The surface covered by the binder on this target, a DUF1878 domain-containing protein from an unclassified Exiguobacterium, was made up of helices and adjoining loops, with acidic and basic side chains interspersed among hydrophobic ones. The binder was a helical miniprotein of 73 residues. All structures were computed rather than measured, as was every verdict on whether a mutation strengthened, weakened or maintained binding.

Target sequence (possibly one domain of the full protein): MQKELELLKYQITLLKQMVNIDEMPFNDFLIDHDISKEQHKWIIDVMKILNYRFSYVKDSTDDYYNSVTDQFLEDYQFTGIDFNQFFEIKLPTFKEFDAVISKNLPADMENLYILTVMKNQKMFKELCTHLIDDSKN

Starting binder sequence: MLELAIEYLDALEERIEEVREQVEEAKEDGDEEALSKLKAELFKLNAVKNEVNVAIGLADDDMFLKVYKQYGQ

Predicted starting complex, target first:
Amino acid sequence: MQKELELLKYQITLLKQMVNIDEMPFNDFLIDHDISKEQHKWIIDVMKILNYRFSYVKDSTDDYYNSVTDQFLEDYQFTGIDFNQFFEIKLPTFKEFDAVISKNLPADMENLYILTVMKNQKMFKELCTHLIDDSKN
Amino acid sequence: MLELAIEYLDALEERIEEVREQVEEAKEDGDEEALSKLKAELFKLNAVKNEVNVAIGLADDDMFLKVYKQYGQ
Repeated sequence: MQKELELLKYQITLLKQMVNIDEMPFNDFLIDHDISKEQHKWIIDVMKILNYRFSYVKDSTDDYYNSVTDQFLEDYQFTGIDFNQFFEIKLPTFKEFDAVISKNLPADMENLYILTVMKNQKMFKELCTHLIDDSKN
Repeated sequence: MLELAIEYLDALEERIEEVREQVEEAKEDGDEEALSKLKAELFKLNAVKNEVNVAIGLADDDMFLKVYKQYGQ
């Protein structure tokens, strides 16, 4: 059991040397910070809600937002967190992102860095740019 | 697969920007019929873009391929 874990850790180290991590900074962040599969899904689910809100505000289009928020609640109602304000269709702020995402991530996580590595891996680019810019206010 | 997904995402973003410009032109021209059609297209593009972003974010190739097969042709 311990020997198998140590072999896997060694093999992961070798694989990291074989990949170009400069093009995969979000994946590198997930590995370097020991982000679990559940925490990984949490990050993406938060970004999904914020991105639907961002797109609605920017483009004034109808969407499937209620089905998206219903699925989010089904996945996270067990936390006991009140998400009512998070679901309001307003332009997202960094302060809001920082407060919500921190609830299911390790303490002392630099959440601005999460946005930076996601943007550099070309995910949620407009949203990440907006939230990074908003963090300067 | 990631390279294909990023290329598709870039294409979606370019098309969205084109449609945004056409929405502004339709508003200036007072062409309500064109405006209605363009907003419906923009809604569809934004929905597909969001699904692609989620698939890329989760590293879920199966999710991406489903979206790509349905809308990427």

In the starting model, the binder's second helix supplied most of the interface, running from the target loop around T61 to the target helix bearing H40 and I44. Its first helix reached target K58, D59, K122, K125 and E126. Each round modified the best design so far and was compared with it.

Round 1 introduced R20N in the first helix, and the predicted effect was strongly negative. The arginine had formed salt bridges with target D59 and E126 while lying against target K58, despite their like charges. The asparagine variant could not be placed on the target with confidence. A short, neutral side chain presumably lacked both the reach and the charge to engage the two carboxylates, and R20 was retained.

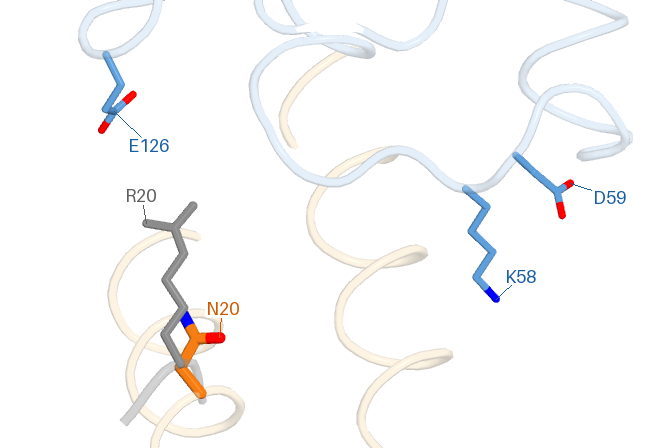
R20N beside target K58, D59 and E126, with the old side chain in gray, the new one in orange and target residues in blue. Here and below, any dashes link polar atoms that lie close in one sampled model; only those that persist from model to model count as bonds in the text.

In round 2, F43Y in the second helix was expected to leave affinity essentially unchanged. Both aromatic rings rested against target T61, D62, D63 and Y64, and the tyrosine added a hydrogen bond to the backbone of Y64. On such a polar loop, that bond may only have replaced one otherwise made with water. The mutation was not adopted.

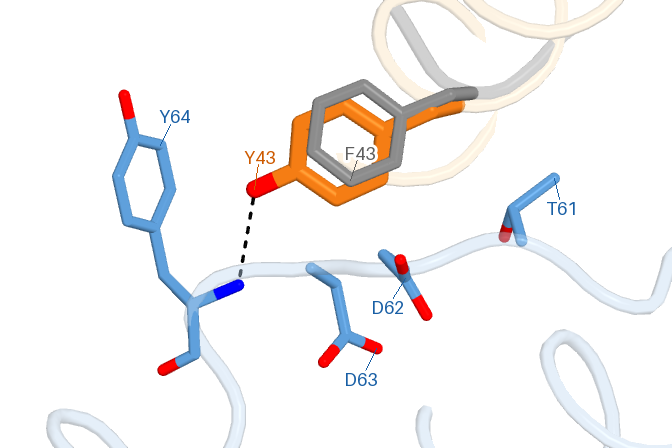
F43Y with target T61, D62, D63 and Y64.

Round 3 tested F43S at the same position, which was predicted to stabilize the complex. Serine gave up the ring's contacts with target D62 and Y64, stayed against T61 and D63, and formed a hydrogen bond to D63. Elsewhere, binder N46 gained a hydrogen bond to target T61, although binder R20 lost its salt bridge with target E126 and binder E13 came near that same acidic residue. A small hydroxyl side chain apparently suited this acidic loop better than either aromatic ring, perhaps by letting it settle against the helix. F43S was carried forward.

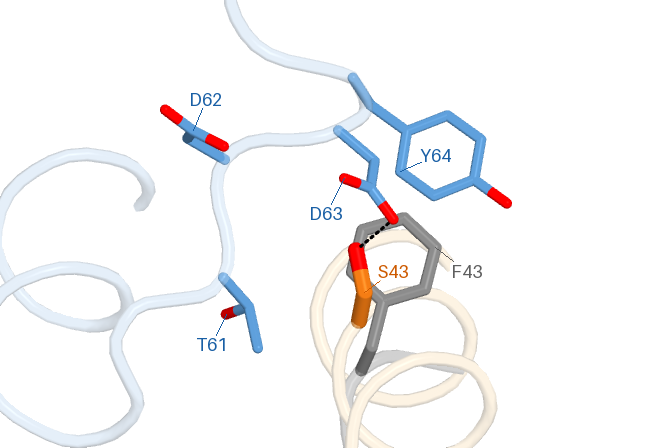
F43S with target T61, D62, D63 and Y64.

The mutation in round 4, N53S, was expected to reduce affinity. This second-helix asparagine had both touched target F124 and hydrogen-bonded to its backbone, whereas serine kept only the touch. The return of the salt bridge between binder R20 and target E126 did not compensate. Serine was probably too short to reach the backbone, and N53 stayed.

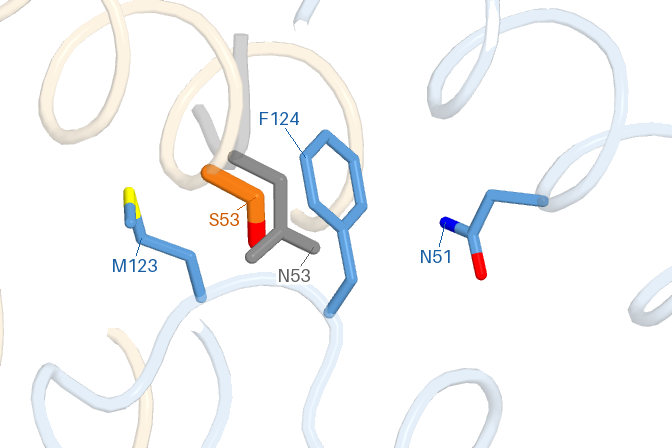
N53S with target N51, M123 and F124.

For A47M, examined in round 5, the predicted effect was positive. Alanine at this second-helix position had contacted target Y52 and Y64, while methionine contacted Y64 alone, so the list of partners did not itself explain the gain. A longer, flexible nonpolar side chain may have covered the tyrosine ring more fully. The design carrying F43S+A47M became the best design so far.

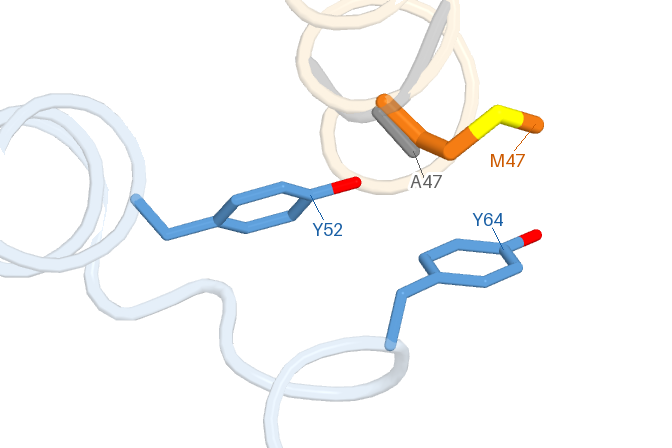
A47M with target Y52 and Y64.

Round 6 made the mutation N50D, which was predicted to destabilize the complex severely. In the middle of the second helix, the asparagine had been hydrogen-bonded to the backbone of target K48 and had lain against target N51 and Y52. Aspartate bonded instead to target N51 and Y64, and the contacts of binder I6 with target K122 and of binder S43 with target D63 were lost. Although similar in shape, aspartate cannot donate a hydrogen bond to a backbone carbonyl, and its charge is costly to shield from water. Either could account for the result, and N50 was kept.

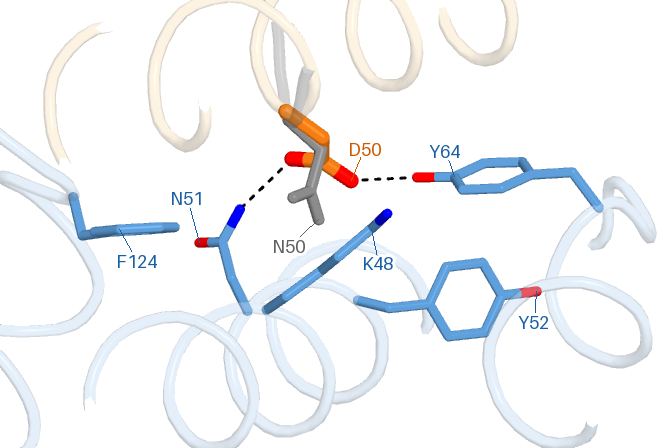
N50D with target K48, N51, Y52, Y64 and F124.

In round 7, I56F had a neutral predicted effect. Near the end of the second helix, isoleucine and phenylalanine each leaned on target M123, and the larger ring found no additional partner. The site appeared to accept either hydrophobic shape without rewarding extra bulk, so isoleucine remained.

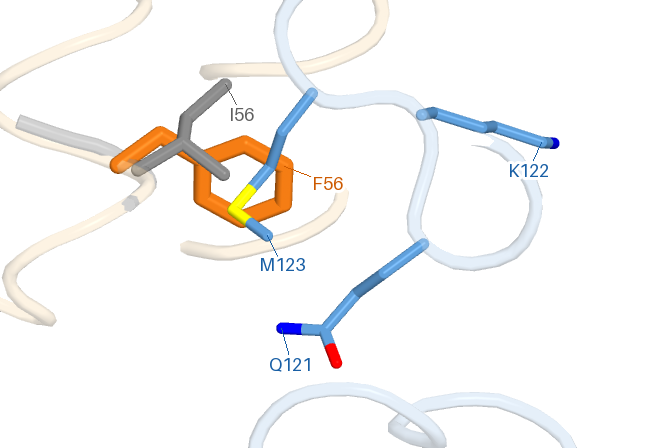
I56F with target Q121, K122 and M123.

Round 8 returned to binder position 53 with N53F, and affinity was expected to fall sharply. No reliable bound arrangement emerged. Phenylalanine could not supply the asparagine's hydrogen bond to the backbone of target F124, and its ring may also have crowded the site. Together with the serine variant, this suggested a need for a polar group of the appropriate length. The mutation was discarded.

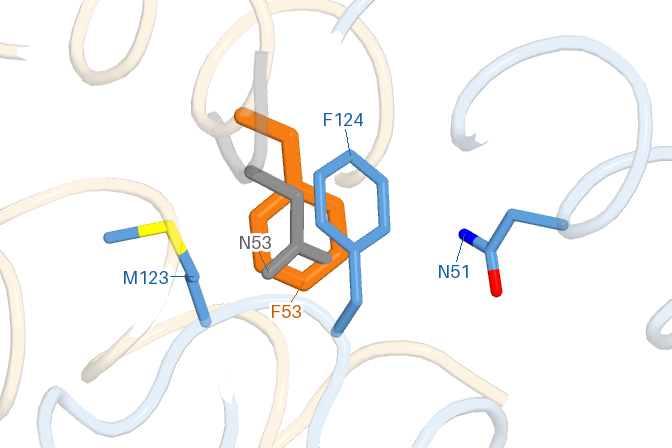
N53F, laid onto the pose of the earlier design, with target N51, M123 and F124.

L2D, at the binder's N-terminus, was assessed in round 9 and was predicted to destabilize the complex. Leucine had rested on target M24, which aspartate only grazed. Farther away, the hydrogen bond from binder S43 to target D63 disappeared, as did the contacts of binder R20 with target K58 and binder L42 with target T61. New hydrogen bonds from binder N50 to target N51 and binder E51 to target Y64 did not make up the difference. The added charge may have shifted the binder's seating, and L2 was retained.

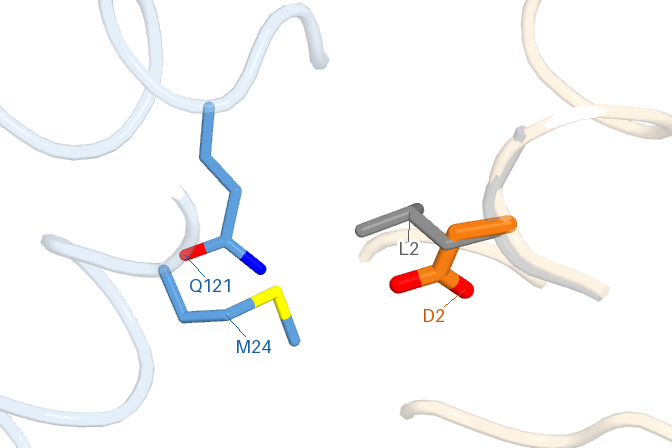
L2D with target M24 and Q121.

Round 10 brought N46E, with a strongly negative predicted effect. The asparagine, on the second helix, had sat against target S55 and made hydrogen bonds to target D59 and T61. With glutamate, the position of the binder became uncertain. A longer, negatively charged side chain would probably have been repelled by D59 and fitted poorly among these close polar partners. N46 was left in place.

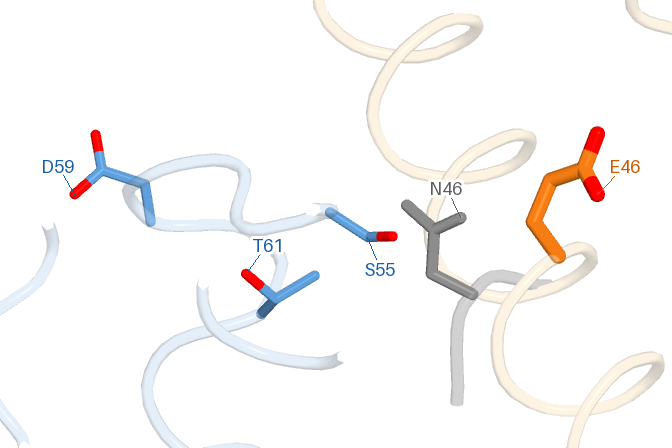
N46E with target S55, D59 and T61.

In round 11, L42D was expected to reduce affinity greatly. One helical turn before binder N46, the leucine had lain across target D59 and T61, but aspartate maintained no contact with the target. Binder R20 also moved off target K58, and binder L2 off target M24. The likely cause was the exchange of a nonpolar surface for a carboxylate next to acidic D59. The mutation was not kept.

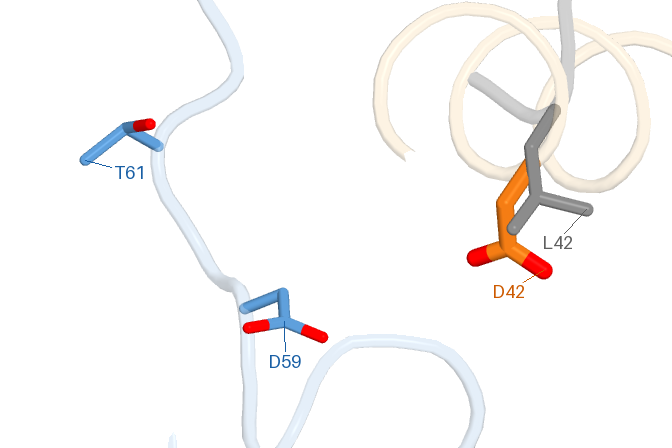
L42D with target D59 and T61.

Round 12 examined L2I, for which no appreciable change in affinity was predicted. Isoleucine lost the leucine's contact with target M24 and made no other lasting one. That contact therefore seemed dispensable, and the penalty for L2D more plausibly reflected its charge or the accompanying rearrangements. Leucine was kept.

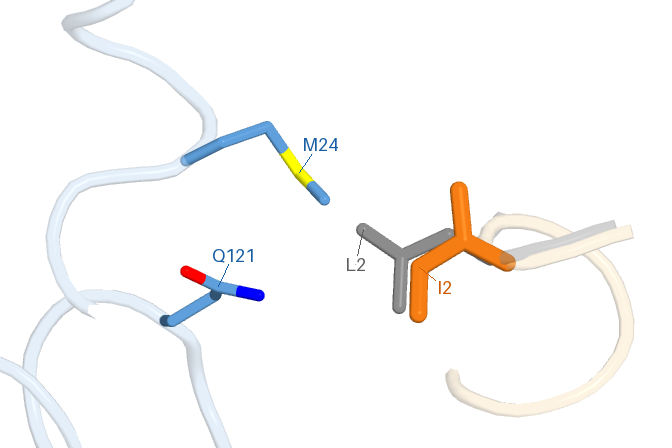
L2I with target M24 and Q121.

With D10E in round 13, the predicted stability of the complex stayed about the same. The first-helix aspartate had formed a salt bridge with target K125, whereas glutamate had no persistent partner. Exposed salt bridges often contribute little, and binder E13, which also paired with K125 in the starting model, may have sufficed. D10 remained.

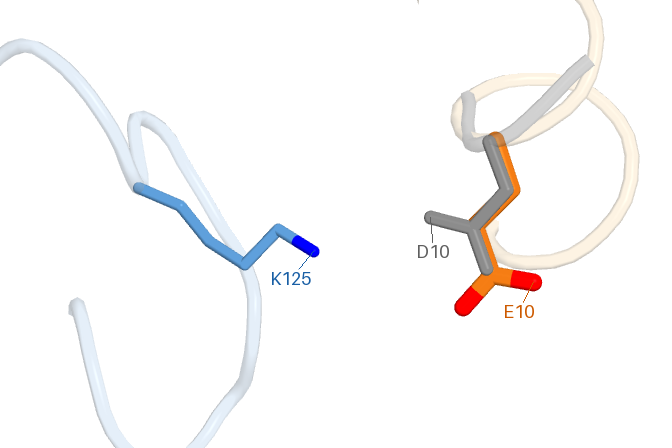
D10E with target K125.

Round 14 tested I16V, also in the first helix, and its predicted effect was negligible. Neither side chain made sustained contact with the target. The only reported shift was that binder E17 replaced binder E13 near target E126, trading one like-charge approach for another. The mutation was not adopted.

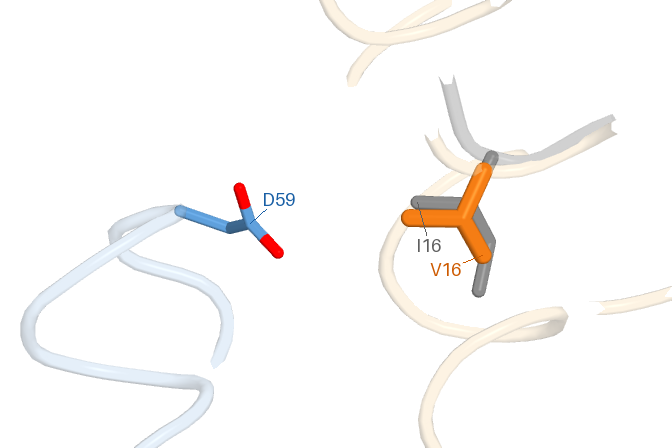
I16V with target D59.

In round 15, G57I was predicted to destabilize the complex markedly. The glycine, near the end of the second helix, had made a hydrogen bond through its backbone to target H40. The isoleucine variant yielded no trustworthy model of the complex. The helix probably approached the target too closely here to accommodate a branched side chain, and G57 was preserved.

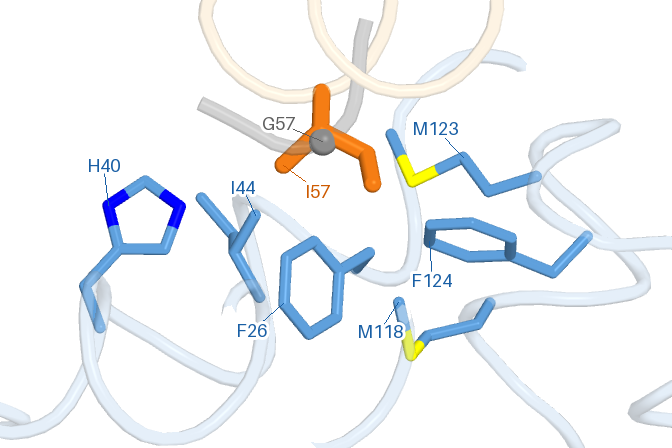
G57I with target F26, H40, I44, M118, M123 and F124.

Round 16 combined N46K+N50G+N53S, and a large reduction in affinity was expected. These asparagines, on successive turns of the second helix, had provided hydrogen bonds to target D59 and T61, the K48 backbone and the F124 backbone, respectively. Without them, no binding mode could be assigned confidently. N53S had been unfavorable alone, but the contributions of N46K and N50G could not be separated. None of the mutations was carried forward.

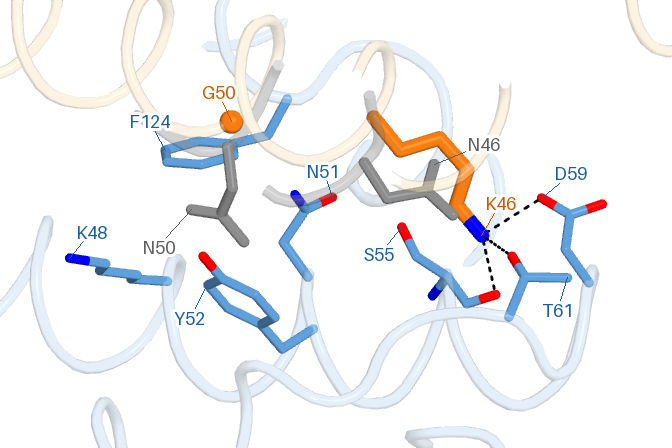
N46K and N50G with target K48, N51, Y52, S55, D59, T61 and F124.

The mutation in round 17 was L58M, which was expected to preserve affinity. Leucine at the end of the binder's second helix had contacted target K41 and I44, and methionine kept both while also reaching target H40. Either nonpolar side chain seemed able to cover this patch, and leucine stayed.

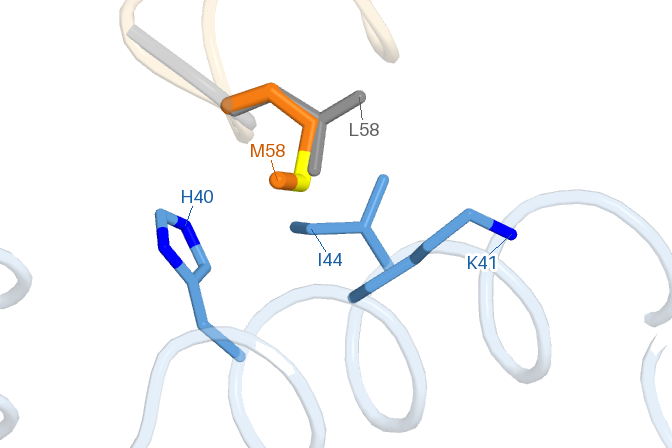
L58M with target H40, K41 and I44.

Round 18 introduced I6F+A59N+G72A, a combination predicted to stabilize the complex. In the first helix, phenylalanine took over the isoleucine's contact with target K122. In the loop after the second helix, binder N59 formed a hydrogen bond to target N27, where alanine had had no regular partner. Binder position 72 stayed clear of the target before and after. Binder L58 also gained contact with target H40, while binder L2 left target M24. The new hydrogen bond and a broader surface against the lysine's aliphatic stem were both plausible contributors, but no mutation was tested alone. All three were kept.

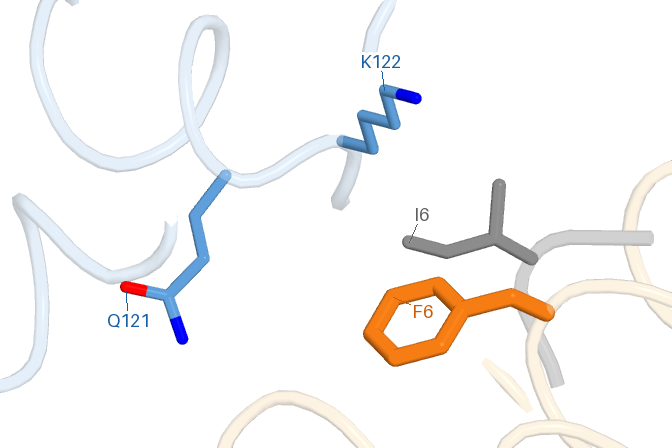
I6F with target Q121 and K122.

The best design overall thus carried I6F+F43S+A47M+A59N+G72A. It was expected to have much higher affinity than the starting design, and its interface was modelled with confidence.

Final binder sequence: MLELAFEYLDALEERIEEVREQVEEAKEDGDEEALSKLKAELSKLNMVKNEVNVAIGLNDDDMFLKVYKQYAQ

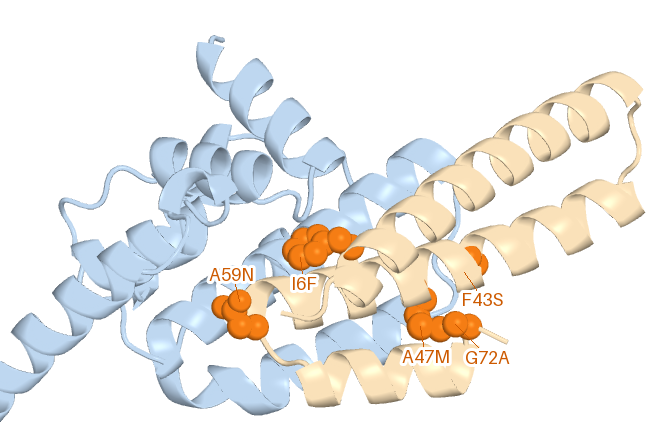
The whole final complex, with the target in pale blue, the binder in pale orange and side chains that differ from the start as orange spheres.

Overall, the predictions favored a binder whose second helix presented neutral amides: N46 to target D59 and T61, N50 to the target K48 backbone, and N53 to the target F124 backbone. They also favored a long, basic R20 near target D59 and E126, a nonpolar L42 over target D59 and T61, a small hydroxyl at binder position 43 beside target D63, methionine at 47 against target Y64, and glycine at 57 beside target H40. Binder F6, N59 and A72 were supported only as a set, while positions 10, 16, 56 and 58 tolerated the conservative replacements tried. The changes to avoid, according to the predictions, were acidic side chains at binder positions 2, 42, 46 and 50, a short neutral residue at 20, loss of the amide at 53, and bulk at 57.